Nanobody design against a CGNR zinc finger protein

The binder, a nanobody, covers a surface made of helices, loops and a small piece of strand, where hydrophobic and charged side chains mingle. This surface belongs to a zinc finger CGNR domain-containing protein from an unclassified Curtobacterium. All structures and outcomes here are model predictions, untested by experiment.

Target sequence: MLEGTATTRYEANPAPGDLALLQDLVNTVSVGPGADLLGSTDSATTWLASIGTGTGAGVDVDSLERLRRLRTAIRRLLGDGPAEHHQPVDLALRLRLDDDGITVPHDGGDFIEAKVAVALLEGRATGALSRLKLCANPDCQVAFFDQSKNGAGKWHSSARCGNAARVRAHRDRTISRTDTNSSTS

Starting nanobody: QVQLQESGGGLVQAGGSLRLSCAASGSISSSFPMGWYRQAPGKQRELLASISYLGLKEYADSVKDRFTISRDNAKNTVYLQINSLKPEDTAVYYCNSDILDEDGEPGNYWGQGTQVTVSS

In silico complex, binder last:
């Protein structure tokens, strides 16, 4: 299991296999305060090293912008999607038929996009992508892997984010009842 | 209940070859990228090669010209062909995979290891 710095900082349930890459890419930014690990070419290079997906070369500006676009697109895929139109993101993946069967050749320094494409396809093919979710707490939205038996988990942390939602719902019911009682008093 | 089992190690002369196998068994819904690692005495475990479900392969620079990873998804088995062996390749070889069981629960699994010994 890969332990990327972006996901481990939130203690979110890790996704298996290459889905961990998708999860960690999405978790390079959060809704709340915290550093965007794709905030500069230097921080992105450090992040790639942390997930073991380095060619040894640093991340240049074009690659950084591409990673940010992928992150945004994947985050939209994992959420309910925005109402507004947005530009699609195309991923290229080359398949080779050779003596080893069907393979994905290593194309040198920009291997990260191939890994993202493979992870998306494997996640759909296995059904596991449906378990990679954004936390339903609007103040959180950390990507987590839903380990529940029925696949209906909503929170990256039931104790932190599920509790916050229950407190919010109780407060809203109390305010509504108070308003009703005030009008009768 | 999920297990990984390595096989194919042994004693071999320098310049020889071995084919290592790692078979996954048990209650398996999906097996994700599987990787081969090794650990020599007194050294840290190092990643040698990995292969994704769809065949994306990665190799450590130290072995990329000599080692070949492949997988048979129907058998939940990954192979590592290790050629042109050197005494420096002497180590215990391990496989590792994340596996999603039939209840949807992910786990990270290691095999028990298979010894490769390369004599000069």
């Amino acid at each position: 299991m890969l332990e990327g710095t972006a996901t481990t900082r939130y203690e979110a349930n890790p996704a298996p296999g290459d889905l961990a890459l998708l999860q960690d890419l999405v978790n390079t930014v959060s809704v709340g305060p915290g550093a965007d690990l794709l905030g500069s070419t230097d921080s992105a290079t450090t992040w790639l090293a942390s997930i073991g997906t380095g060619t040894g070369a640093g991340v240049d500006v074009d690659s950084l912008e591409r990673l940010r676009r992928l992150r945004t697109a994947i985050r939209r895929l994992l959420g309910d999607g925005p109402a507004e139109h947005h530009q699609p993101v195309d991923l290229a993946l080359r398949l080779r038929l050779d003596d080893d069967g069907i393979t994905v050749p290593h194309d040198g320094g920009d291997f990260i996009e191939a890994k993202v494409a493979v992870a998306l396809l494997e996640g759909r093919a296995t059904g596991a992508l449906s378990r990679l979710k954004l936390c339903a707490n609007p103040d959180c939205q950390v990507a987590f892997f839903d380990q529940s038996k029925n696949g209906a988990g909503k929170w990256h942390s039931s104790a932190r984010c599920g509790n916050a939602a229950r407190v919010r719902a109780h407060r809203d019911r109390t305010i509504s009842r108070t308003d009703t009682n005030s009008s009768t008093s | 209940q999920v297990q990984l089992q390595e096989s194919g190690g042994g004693l071999v002369q320098a310049g020889g070859s071995l084919r290592l196998s790692c078979a996954a068994s048990g209650s398996i819904s999906s097996s994700f990228p599987m990787g081969w690692y090794r650990q020599a005495p007194g050294k840290q475990r190092e990643l040698l090669a990995s292969i994704s479900y769809l065949g994306l392969k990665e190799y450590a620079d130290s072995v990329k010209d000599r080692f070949t990873i492949s997988r048979d998804n129907a058998k939940n088995t990954v192979y590592l062909q290790i050629n042109s062996l050197k005494p420096e390749d002497t180590a215990v070889y391990y496989c590792n995979s994340d596996i999603l069981d039939e209840d949807g629960e992910p786990g990270n699994y290691w095999g028990q290891g298979t010894q490769v010994t390369v004599s000069s």

Numbering runs sequentially along each chain rather than by an antibody scheme. Every replacement is in the binder. Each design is built on and compared with the working design, the best so far.

What follows from Ser30 to Gly in CDR1 together with Tyr53 to Phe in CDR2?

Result: Predicted binding is weaker, and the starting design stays. Ser30 originally rests on target Thr126, while Tyr53 packs against target Glu122 and hydrogen-bonds to it through its backbone. The variant has no reliable pose, and neither replacement can be singled out.

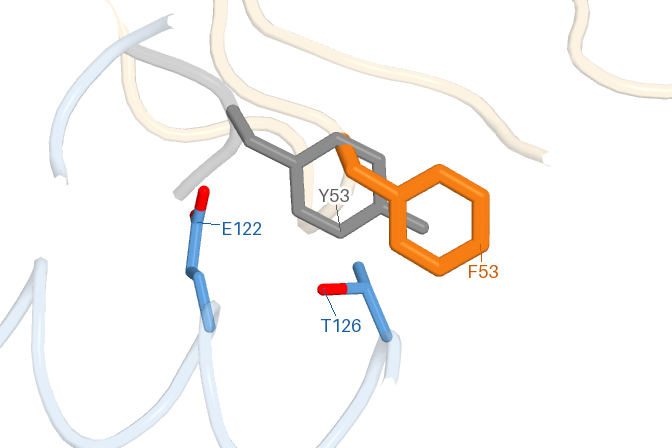
Tyr53 to Phe near target Glu122 and Thr126, with the old side chain gray, the new one orange and target residues blue. Here and below, any dashes link polar atoms that lie close in one sampled model; some don't hold up in repeat predictions, and the text doesn't count them.

How does Glu105 to Lys in CDR3 fare?

Result: The modelled interaction gets much stronger, and this becomes the working design. Glutamate makes no steady contact, and lysine only grazes target Gln147. In CDR2, Tyr53 shifts its packing to target Ala125 and Thr126, Leu56 trades target Phe111 for Ile102, and Gly55 loses a backbone hydrogen bond. Local contacts hardly explain the gain; reducing CDR3's considerable negative charge may help.

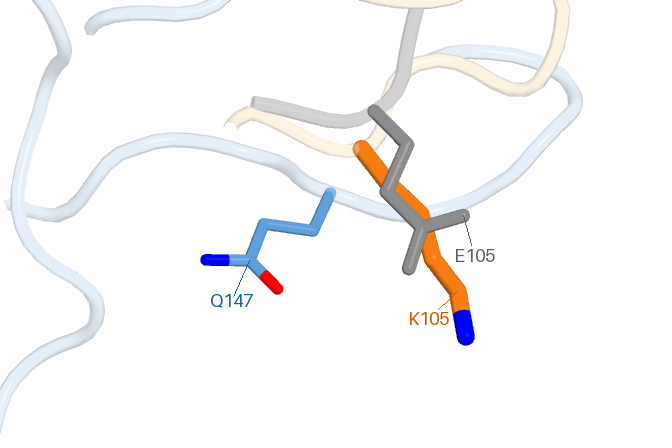
Glu105 to Lys beside target Gln147.

What does Asp103 to Tyr in CDR3 do?

Result: It is predicted to impair binding. Both side chains lie against target Lys149, but a bulky, neutral ring may suit that positive neighbour less well. Framework Thr68 also loses contact with target Asp100.

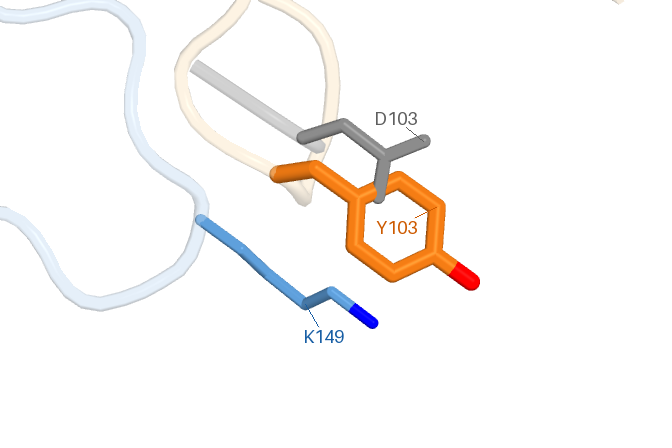
Asp103 to Tyr beside target Lys149.

What about Leu54 to Met in CDR2 with Gly104 to Ile in CDR3?

Result: This design is far less likely to bind, by the model. Leu54 normally sits against target Leu121, Glu122 and Ala125, while Gly104 skims the region around target Gln147. No dependable pose emerges to show which replacement is responsible.

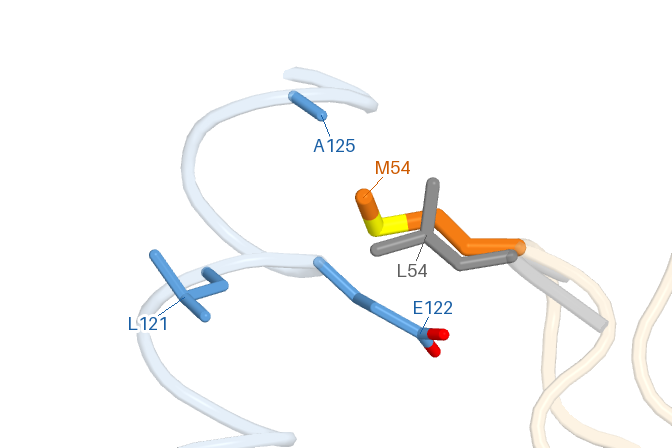
Leu54 to Met with target Leu121, Glu122 and Ala125.

How do Leu54 to Lys and Leu56 to Phe, both in CDR2, work together?

Result: Predicted binding is much weaker, with no trustworthy pose. Leu56 normally packs on target Ile102, Val104 and Val118, so both leucines cover hydrophobic surface. Burying a charge at 54 or fitting a ring at 56 could each be costly.

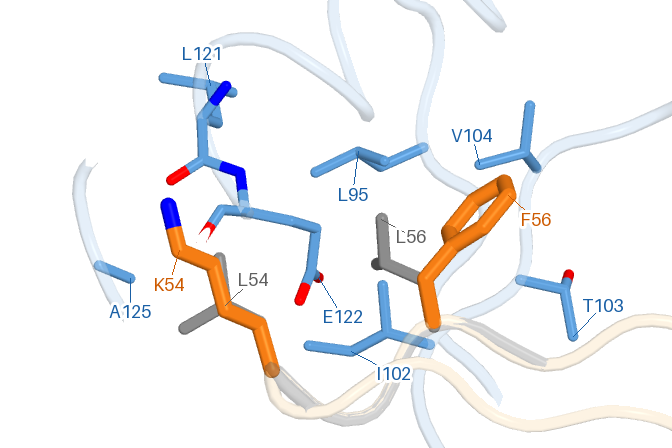
Leu54 to Lys and Leu56 to Phe, laid onto the earlier pose near target Ile102, Val104, Leu121 and Glu122.

What is the effect of Asp98 to Leu in CDR3?

Result: The modelled interaction gets much weaker. Binder Asp98 packs on target Pro16 and Gly17 and hydrogen-bonds to the Gly17 backbone. Leucine's side chain cannot form that bond, which may be why the model finds no convincing pose.

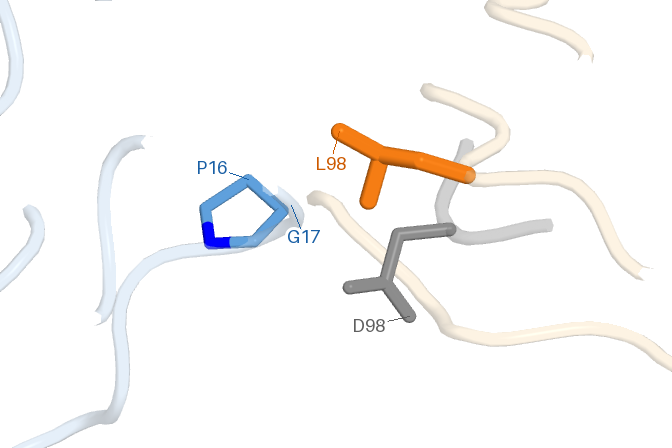
Asp98 to Leu, laid onto the earlier pose beside target Pro16 and Gly17.

How does Leu54 to Tyr in CDR2 fare?

Result: It is predicted to impair binding severely. Tyrosine keeps the contacts with target Leu121 and Glu122, including the backbone hydrogen bond, but loses Ala125. Leucine's compact, branched shape probably fits this helix surface better.

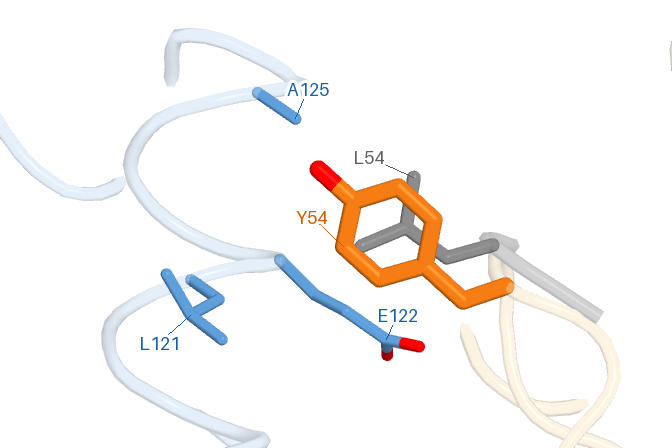
Leu54 to Tyr with target Leu121, Glu122 and Ala125.

What comes of Gly55 to Ile in CDR2?

Result: Predicted binding is weaker. Either residue merely brushes target Ile102, and binder Thr68 loses target Asp100. Isoleucine adds no real packing and may restrict a turn that benefits from glycine's flexibility.

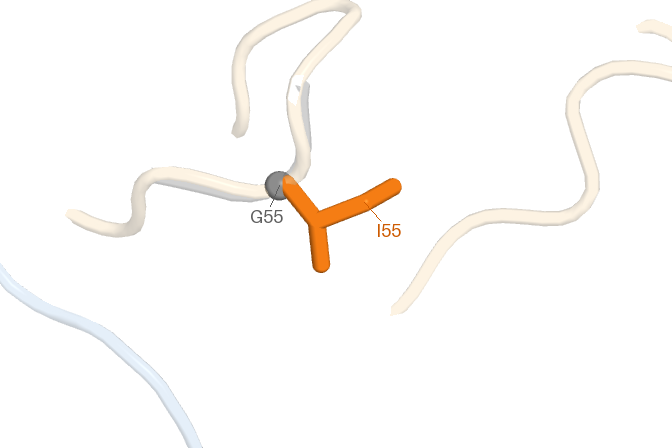
Gly55 to Ile, with no target residue close enough to draw.

What follows from Leu100 to Met and Pro106 to Val in CDR3?

Result: The modelled interaction gets stronger, and both join the working design. Met100 keeps leucine's contact with target Phe145 and also reaches Arg131. Val106 retains proline's packing on target Pro16, Phe145 and Gln147, adding Met1 and a backbone hydrogen bond to Gln147. Methionine's reach and valine's backbone NH, which proline lacks, could both contribute.

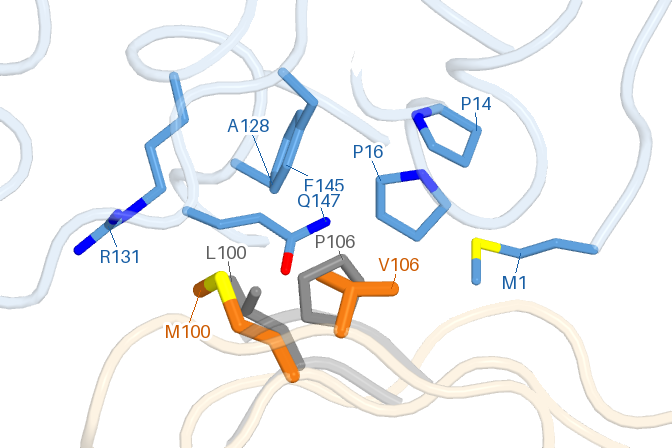
Leu100 to Met and Pro106 to Val among target Met1, Pro16, Arg131, Phe145 and Gln147.

What about Tyr53 to Arg in CDR2 with Gly104 to Trp in CDR3?

Result: By the model, this design is less likely to bind. Arg53 keeps the backbone hydrogen bond but packs on target Glu122 instead of Ala125 and Thr126. Trp104 presses on target Gly127 and Arg131, where glycine made only light contact. Binder Leu54 and Leu56 lose target Ala125 and Ile102, respectively, suggesting that either replacement may unsettle CDR2.

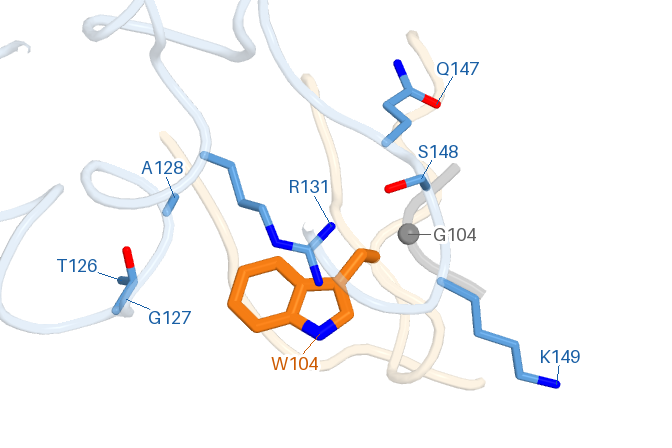
Gly104 to Trp near target Gly127, Arg131 and Gln147.

How do Ser31 to Asn in CDR1 and Gly104 to Gln in CDR3 fare?

Result: Together they are predicted to impair binding. Position 31 still only grazes target Thr126. Gln104 gains a hydrogen bond to target Arg131 and packing on Lys149, but binder Tyr53 loses target Ala125 and binder Leu54 loses target Leu121. Those losses may outweigh the new bond.

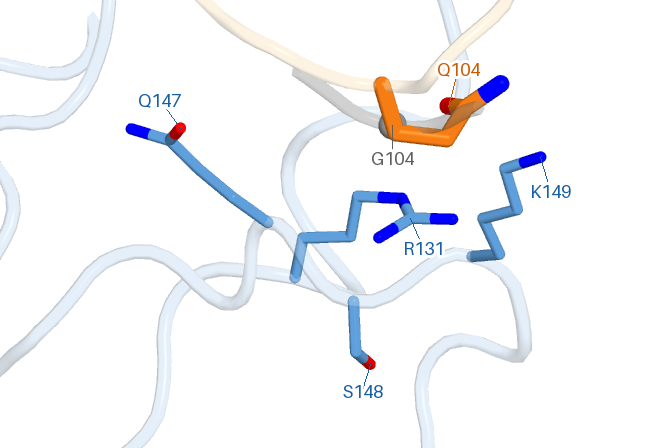
Gly104 to Gln near target Arg131, Gln147 and Lys149.

What happens with Ser52 to Asp and Gly55 to Asp in CDR2, plus Gly107 to Tyr in CDR3?

Result: Predicted binding is far weaker, and the pose is uncertain. Ser52 normally hydrogen-bonds to target Glu122, while the glycines lightly touch target Ile102 and Met1. Aspartate at 52 could repel Glu122, though the other replacements may share the blame.

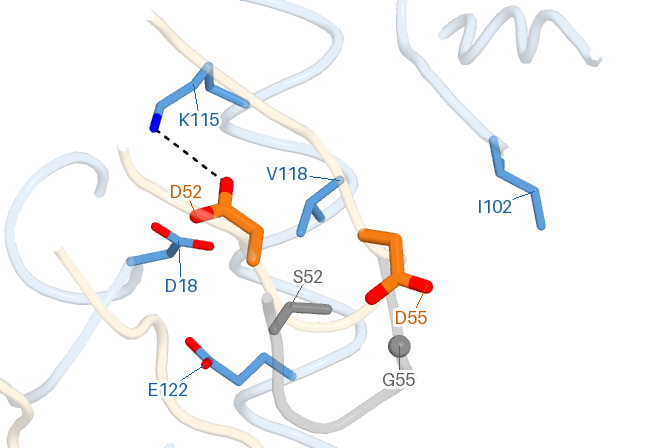
Ser52 to Asp and Gly55 to Asp near target Ile102, Lys115 and Glu122.

What follows from Tyr53 to Phe in CDR2, with Asp103 to Gly and Asn108 to Thr in CDR3?

Result: Predicted binding is about unchanged, so the working design stays. Phe53 preserves tyrosine's contacts, suggesting that the hydroxyl is dispensable here. Gly103 gives up the salt bridge that aspartate now makes with target Lys149, while Thr108 hydrogen-bonds to the backbone of target Met1, on which asparagine packed. These effects may cancel.

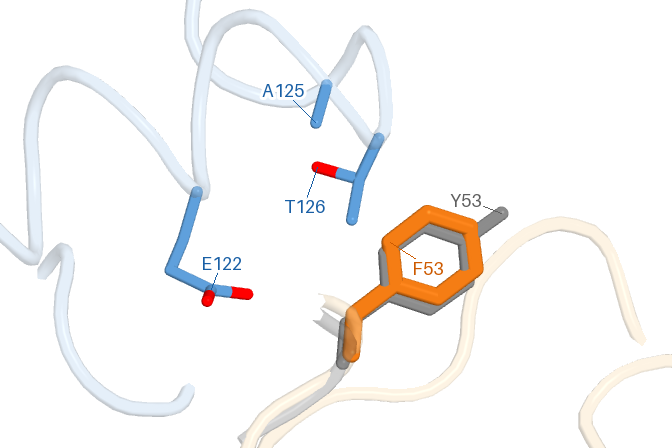
Tyr53 to Phe with target Glu122, Ala125 and Thr126.

What does Tyr53 to Met in CDR2 do?

Result: The modelled interaction gets much weaker. Methionine keeps the backbone hydrogen bond and packs on target Glu122 and Thr126, but loses Ala125. Binder Leu54 also loses that alanine, so a rigid ring may help seat the loop.

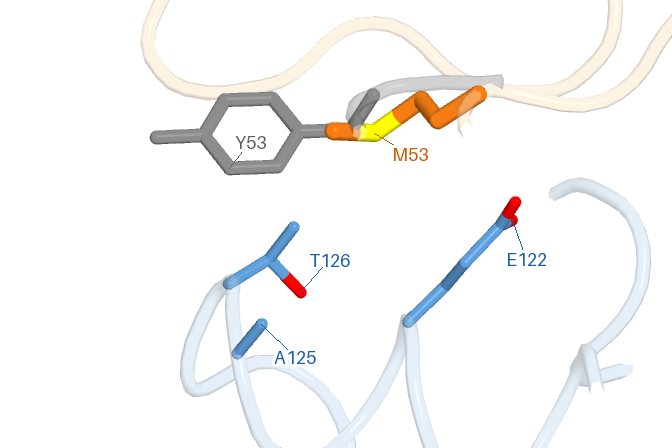
Tyr53 to Met with target Glu122, Ala125 and Thr126.

And Tyr53 to Val, at the same CDR2 position?

Result: This design is less likely to bind, by the model. Valine keeps the backbone hydrogen bond and target Thr126 but misses Ala125, and binder Leu54 loses target Leu121. It seems too small to stand in for a ring.

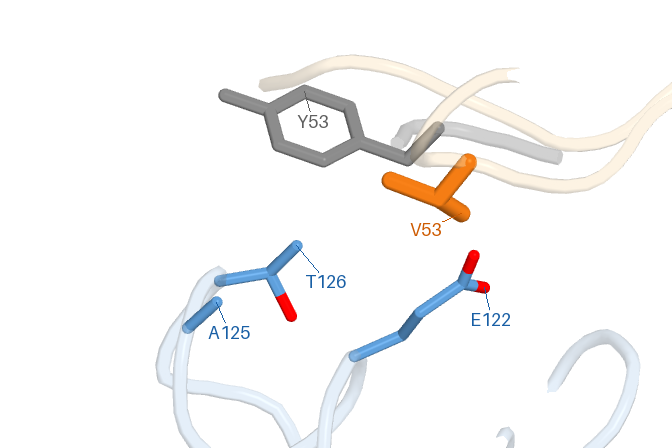
Tyr53 to Val with target Glu122, Ala125 and Thr126.

How does Gly55 to Trp in CDR2 combine with Asp103 to Gln and Asn108 to Trp in CDR3?

Result: Predicted binding is much weaker. Trp55 only skims target Ile102 and Thr103, Trp108 packs on target Met1 as asparagine did, and Gln103 touches target Lys149 without the salt bridge. Binder Tyr53 and Leu54 both lose target Ala125. No single replacement can be blamed.

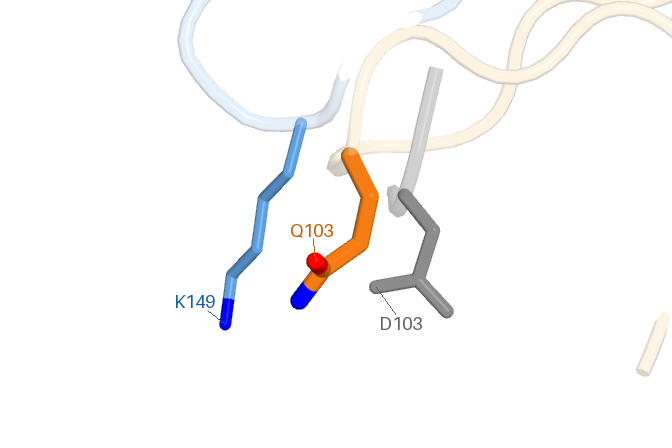
Asp103 to Gln beside target Lys149.

What comes of Ser30 to Val in CDR1, with Lys57 to Tyr and Tyr59 to Asn in CDR2?

Result: The set is predicted to improve binding and enters the working design. Val30 packs on target Thr126, which serine had come to touch only lightly. Lys57 hydrogen-bonded to the backbones of target Asp100 and Ile102. Tyr57 keeps the Ile102 bond, adds hydrogen bonds to target Asp98 and Thr103, and lies along that loop. Position 59 makes no steady contact either way. The broad ring and its hydroxyl plausibly help, but their contribution is not isolated.

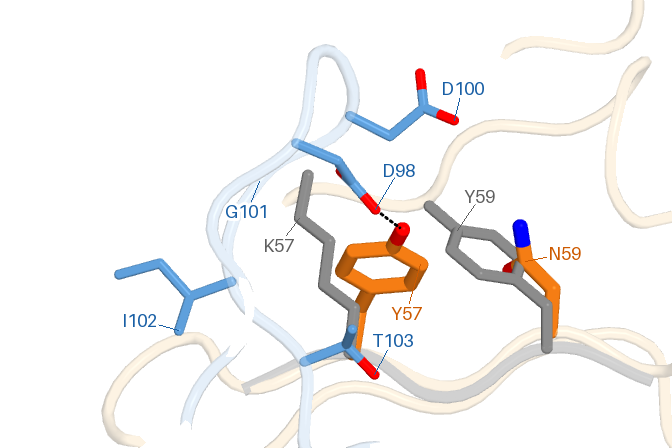
Lys57 to Tyr and Tyr59 to Asn near target Asp98, Asp100, Gly101, Ile102 and Thr103.

What is the effect of Phe32 to Leu in CDR1?

Result: The modelled interaction gets weaker. Phenylalanine spans target Pro16, Gly17 and Ala128, whereas leucine touches Pro16 and Thr126. Binder Lys105 also loses a hydrogen bond to the target Gln147 backbone. The larger ring probably bridges this space better.

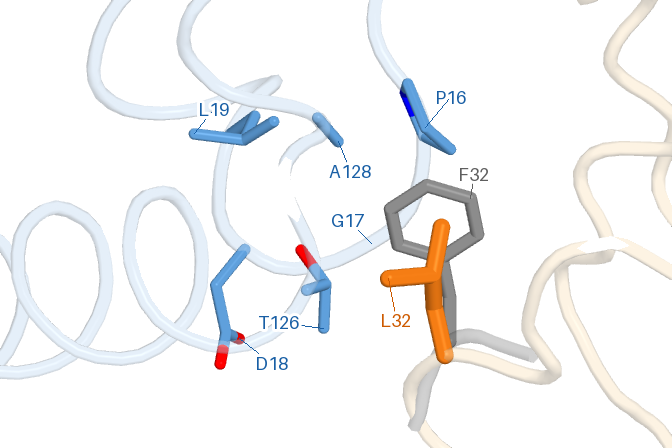
Phe32 to Leu near target Pro16, Gly17, Thr126 and Ala128.

The best design carries Ser30 to Val, Lys57 to Tyr, Tyr59 to Asn, Leu100 to Met, Glu105 to Lys and Pro106 to Val. Its predicted binding is far stronger than the starting nanobody's, and its interface is modelled with confidence.

Final nanobody: QVQLQESGGGLVQAGGSLRLSCAASGSISVSFPMGWYRQAPGKQRELLASISYLGLYENADSVKDRFTISRDNAKNTVYLQINSLKPEDTAVYYCNSDIMDEDGKVGNYWGQGTQVTVSS

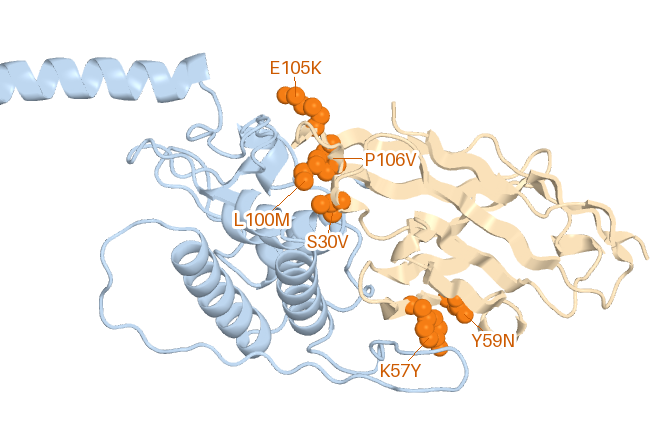
The final complex, with the target pale blue, the binder pale orange and side chains that differ from the start as orange spheres.

Against the target helix around Glu122, the predictions favor a small hydrogen-bond donor at binder position 52, an aromatic ring at 53 and leucine at 54. Beside these, they favor glycine at 55, with leucine at 56 and tyrosine at 57 meeting the target's Ile102 loop. Target Pro16 and Gly17 suit binder Phe32 and Asp98, while target Phe145 suits hydrophobic side chains at binder positions 100 and 106. Lysine is strongly preferred to glutamate at binder position 105.

The predictions argue against losing the rings at binder positions 32 and 53, putting a ring at 54 or 103, enlarging Gly55, or making binder Asp98 hydrophobic. Enlarging Gly104 or placing an acid opposite target Glu122 also looks unfavorable, though both appear only alongside other replacements.